# Side-chain requirements of a minibinder against APG10_01726

The binding site on the DNA-binding protein APG10_01726 posed a problem of mixed chemistry. Its largely helical surface placed leucines and isoleucines among glutamines and charged residues. Covering nonpolar groups is generally favorable, whereas stripping water from polar ones carries a cost, and a binder at such a site has to balance the two.

The target sequence, possibly a single domain of the protein, was: MPDDVEAIRKKKLEELQNQALSEEQARQQKIEFELQKQQIMRALLTPEARERLTRVKMARKEQGEQIELLLIQLYQAGKITKQVDDAMLKQILERALLSNKKEFKIRRI

The starting minibinder, 69 residues long, was: SMSLEELIELMERKLRALGVDPKPFTEKVYKVAREKGEDEAKETARLLIFADRFFEEEDKKRKGGKNNQ

The two are predicted to dock like this:
Amino acid sequence: MPDDVEAIRKKKLEELQNQALSEEQARQQKIEFELQKQQIMRALLTPEARERLTRVKMARKEQGEQIELLLIQLYQAGKITKQVDDAMLKQILERALLSNKKEFKIRRI
Amino acid sequence: SMSLEELIELMERKLRALGVDPKPFTEKVYKVAREKGEDEAKETARLLIFADRFFEEEDKKRKGGKNNQ
């Protein structure tokens, strides 16, 4: 009789409640990760370097995020011991982008 | 010309040599391949292959640059 319908409704409600709880946990983990990343970036990069990296991420999102993650991981591994200033970040970016540089063959003037 | 898999293998080797876990970087490269295509994924992988040269050169400067004339 109708008891099976009520059991199905109750089970569905529990599934929706579990989905909502899981989604909230994922949101909280994202917030914590972003706060930790911001703290690391302030320690790792000077203000000018942070601005340059932001511009790189706006222009080339995937490559900017890869550079950002690399710098964070090197910092946490103790491989970066001095704060990265704008000049150093520019050098890192130039070396990282050399493979995309098309060399013009200029044989004469 | 290197395939995407060859570029990923080289990228992972370079990251391990730096003491960095390559897994999140490799996952990003594959995500880029799915979303933006293989050419963009190759550029994303190449980016990290050349970035480690900078850190190798900086390490040499720290050890050898103190006696500069």

However plausible, the structures and binding effects described here were all computed, not measured. Each variant was made from, and compared with, the best design up to that point, termed the working design. All substitutions were in the binder.

## 1. L47N

L47, in the binder's third helix, rested against target Q63, I67 and A96. Its replacement by asparagine brought a large predicted loss, and leucine was retained. No reliable bound arrangement emerged for the variant. Since the two side chains are similar in size, the likely cause was the introduction of a polar amide against a partly nonpolar surface.

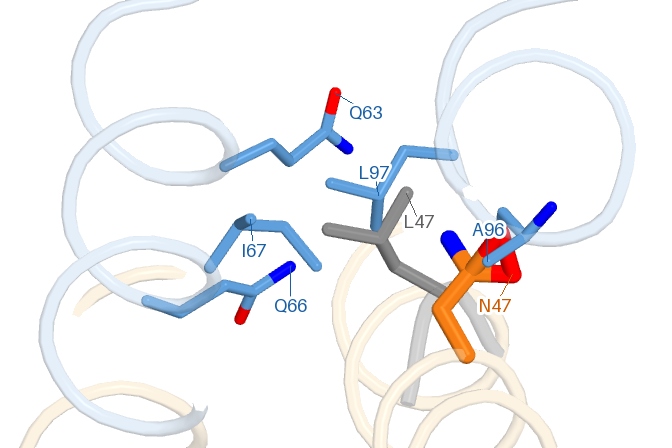
L47N beside target Q63, I67 and A96, with the old side chain in gray, the new one in orange and target residues in blue. The close-ups each come from a single predicted structure, whose polar contacts are dashed; the description keeps to bonds found in a majority of the models.

## 2. T44F

One helical turn earlier, phenylalanine replaced T44, which hydrogen-bonded to target Q63 and lay against Q66. This variant was predicted to bind far worse and was set aside. Its position on the target was uncertain, but the ring may have been too large for the space, and it also lacked threonine's hydrogen-bonding hydroxyl.

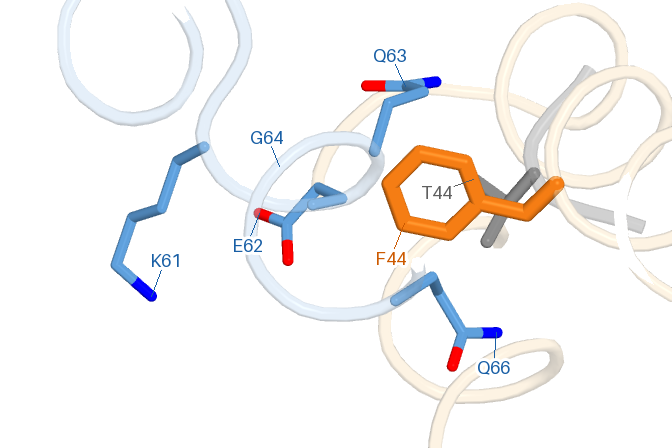
T44F laid onto the working design's pose, near target E62, Q63 and Q66.

## 3. D21A

D21, in the loop preceding the binder's second helix, only grazed target Q73. Alanine here left predicted binding essentially unchanged and was not adopted. It made no persistent target contact, and binder P24 lost its contact with target L69. Neither interaction appeared to contribute much.

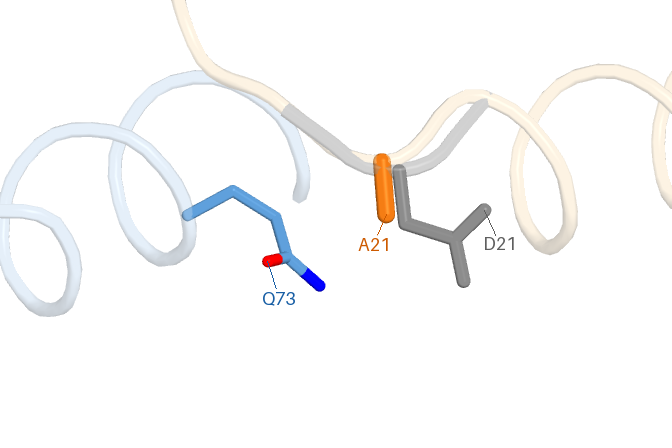
D21A shown with target Q73.

## 4. F50I

In the third helix, F50 leaned against target S99. A predicted loss followed its substitution by isoleucine, so the starting sequence remained the working design. The complex could not be modelled with confidence, leaving the cause unclear. Isoleucine branches close to the backbone and may have been awkward to accommodate at this point in the helix.

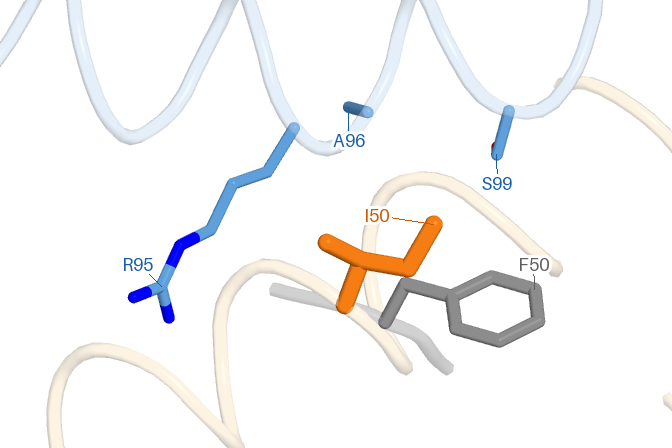
F50I alongside target R95, A96 and S99.

## 5. R53D

Aspartate reversed the charge of R53, a third-helix residue with no lasting target contact. The variant was predicted to bind better and became the working design. D53 brushed target R95, and binder F50 also came against that arginine. Elsewhere, binder F25 reached target Q66, while target E62 lost its packing with binder K36 and lay near the like charge of binder E35. The gain plausibly came from exchanging a positive charge for a negative one near R95.

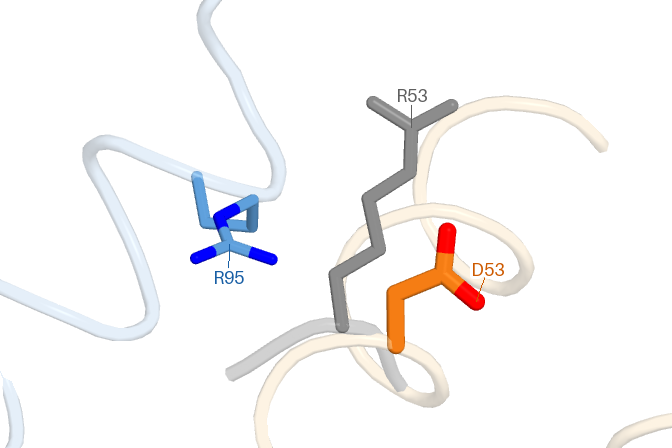
R53D shown with target R95.

## 6. L47D

In the R53D background, L47 contacted target Q63, I67, A96 and L97. Aspartate at this position produced a large predicted loss and was discarded. As with asparagine, no dependable pose was obtained. Burying a carboxylate among these uncharged residues would probably have meant shedding its water without finding a compensating partner.

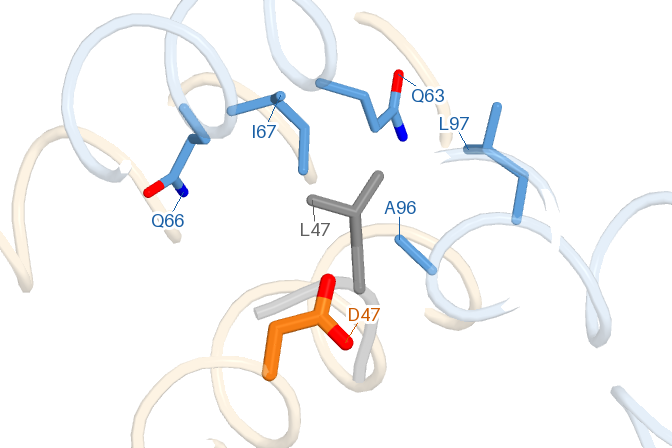
L47D superimposed on the working design's pose, with target Q63, I67, A96 and L97.

## 7. D53H

Histidine next replaced D53, which lay in marginal contact with target R95. The result was a predicted loss, and aspartate stayed. H53 still grazed R95, but binder F50 no longer rested on it, although binder K36 regained its packing against target E62. A mostly neutral histidine presumably lacked aspartate's electrostatic attraction to the arginine.

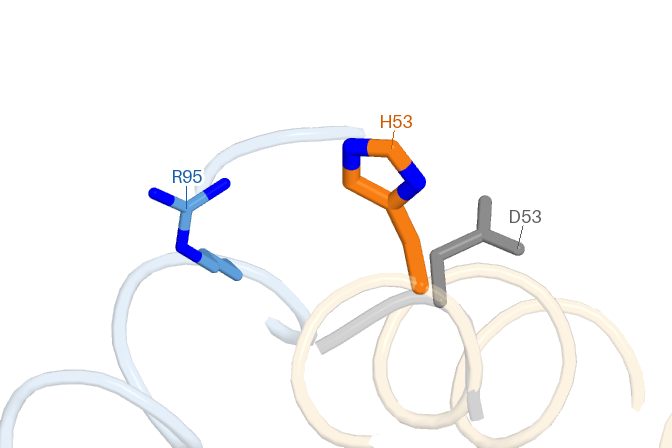
D53H beside target R95.

## 8. K28L

K28, in the binder's second helix, formed salt bridges with target E62 and E65 and lay along Q66. With leucine in its place, the design was predicted to bind worse, so lysine was kept. Leucine preserved the Q66 contact but neither salt bridge, and binder F25 drew away from Q66. Nonpolar contact alone seemed unable to replace the charge pairing.

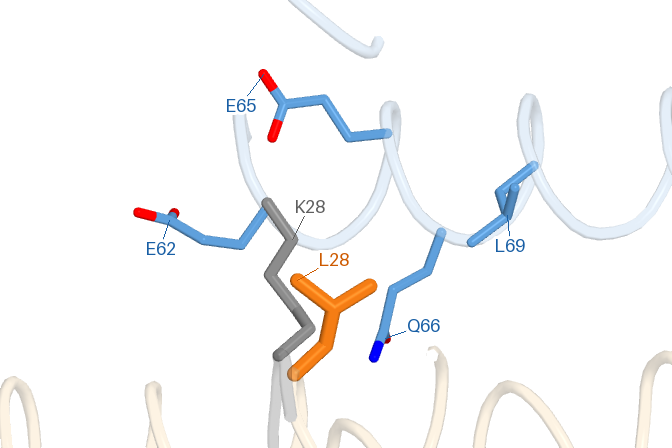
K28L among target E62, E65, Q66 and L69.

## 9. G19Y

Tyrosine was introduced at G19, a loop residue just after the first helix that lightly touched target A77. It gave a predicted loss and was not carried forward. The ring lay against target K79, a new contact that did not explain the result. One possibility was that the turn relied on backbone angles more accessible to glycine.

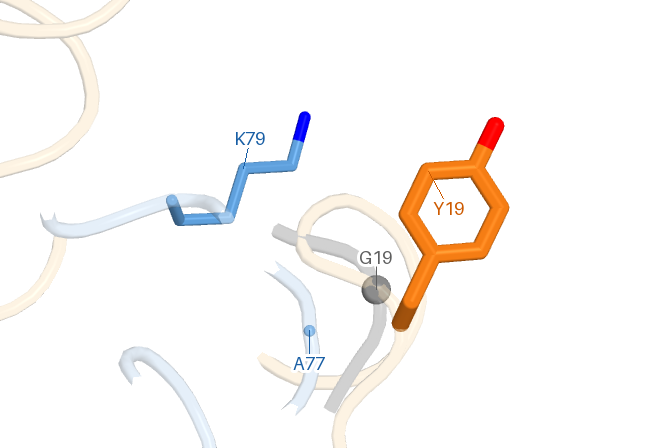
G19Y with target A77 and K79.

## 10. L47F

L47, still seated against target Q63, I67, A96 and L97, was changed to phenylalanine. This yielded a predicted gain, making R53D/L47F the working design. The ring met the same target residues and probably filled the space between them more completely while keeping it nonpolar. Among the accompanying shifts, binder K28 and K36 added packing against target E65 and E62, respectively, and binder L18 lost contact with target L74.

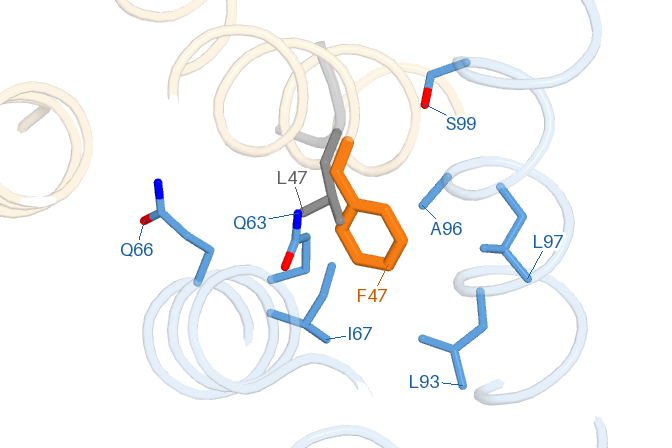
L47F among target Q63, I67, L93, A96 and L97.

## 11. D21H

The loop residue D21, still at the edge of target Q73, was replaced by histidine. Predicted binding was about the same, and the working design stood. Histidine touched Q73 just as lightly, while binder F54 gained contact with target R95 and binder T44 lost contact with target E62. Together with D21A, this suggested a tolerant, peripheral position.

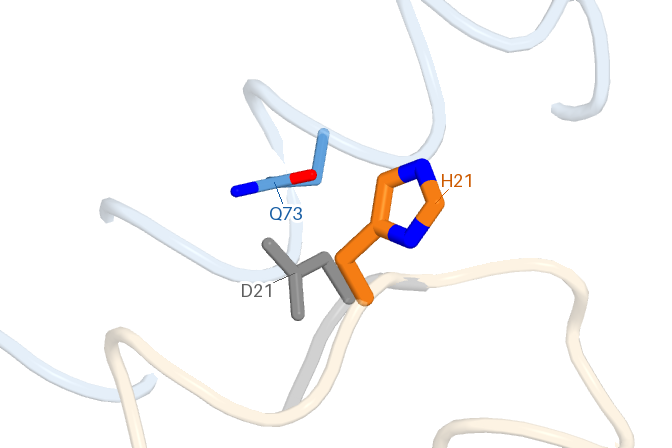
D21H next to target Q73.

## 12. K28E

Glutamate replaced K28, which paired with target E62 and E65, contacted Q66 and lay near the positive K61. The predicted loss was large, and the substitution was rejected. No credible placement on the target was found. Whereas leucine had only removed the salt bridges, glutamate probably added repulsion from both target carboxylates, outweighing any attraction to K61.

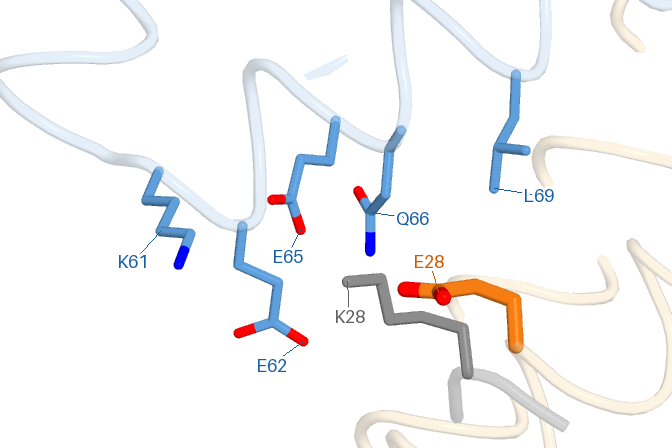
K28E laid onto the working design's pose, near target K61, E62, E65 and Q66.

## 13. S1Y

The binder's N-terminal residue, S1, had no consistent contact with the target. The tyrosine variant was predicted to bind worse, and serine remained. Y1 skimmed target E103, and binder F54 gained contact with target R95, but neither change accounted for the loss.

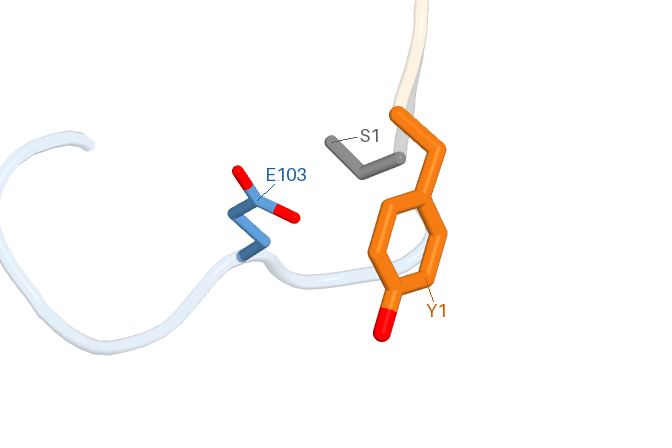
S1Y shown with target E103.

## 14. F50G

By this stage, binder F50 contacted target R95, A96, L98, S99 and K102. Substitution by glycine gave a predicted gain and was added to the working design. G50 only brushed R95, A96 and S99, but its neighbors engaged further. Binder R46 formed a backbone hydrogen bond with target S99 and rested against N100, and binder D53 formed a salt bridge with target R95. Removing the ring may have let the helices settle together, which the still bulky isoleucine would not have allowed.

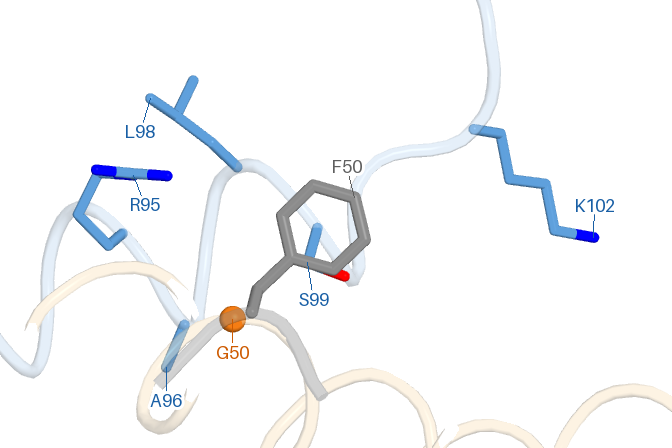
F50G alongside target R95, A96, L98, S99 and K102.

## 15. F54Y

Further along the third helix, F54 nestled against target M88, Q91, I92 and R95. Tyrosine brought neither a clear predicted gain nor a loss, so phenylalanine was retained. Y54 kept the same partners, suggesting that the shared ring supplied the packing and that the hydroxyl was simply tolerated.

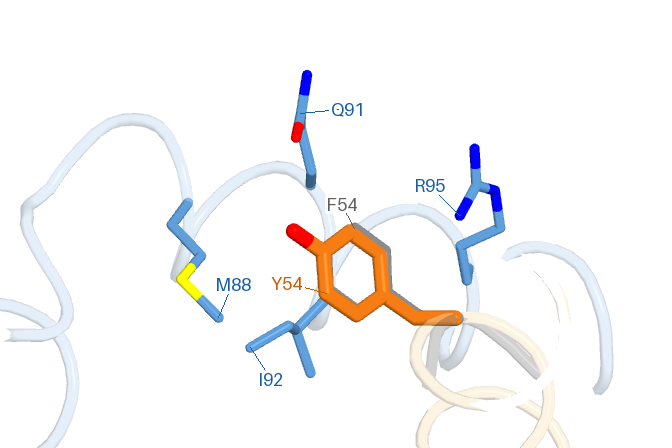
F54Y among target M88, Q91, I92 and R95.

## 16. F47Q

Glutamine replaced F47, whose contacts now included target Q63, I67, L93, A96 and L97. The variant was predicted to bind worse and was not kept. Q47 still reached Q63 and A96 but lost I67, L93 and L97. The loss of these aliphatic partners agreed with the other substitutions here in pointing to a preference for nonpolar bulk.

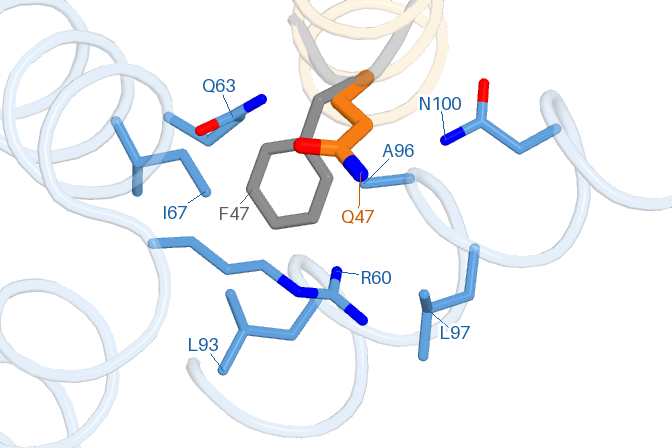
F47Q with target Q63, I67, L93, A96 and L97.

## The resulting design and the preferences of the site

The best design of the series carried L47F/F50G/R53D. It had a confidently modelled interface and was predicted to bind far better than the starting design.

Its sequence was: SMSLEELIELMERKLRALGVDPKPFTEKVYKVAREKGEDEAKETARFLIGADDFFEEEDKKRKGGKNNQ

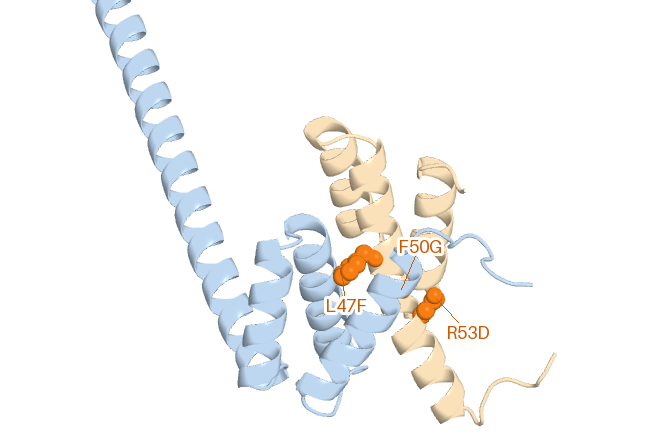
The whole final complex, with the target in pale blue, the binder in pale orange and side chains that differ from the start as orange spheres.

The predictions favored a nonpolar core on the binder's third helix, flanked by complementary charges. Position 47 did best with phenylalanine against target I67, L93 and L97, and position 54 accepted either phenylalanine or tyrosine against target M88 and I92. Binder V20, F25, L48 and F55 extended the modelled core over target L69, L70 and L74, although these positions were not varied. On the flanks, the preferred residues were lysine at 28, facing target E62 and E65, and aspartate at 53, facing target R95. At 50, glycine was favored in the presence of F47 and D53, apparently because it made room for neighboring polar contacts.

The predictions disfavored polar or acidic side chains at binder position 47, removal or especially reversal of the charge at 28, phenylalanine at 44, isoleucine at 50, and tyrosine at 1 or 19. Position 21 was indifferent to the substitutions tested.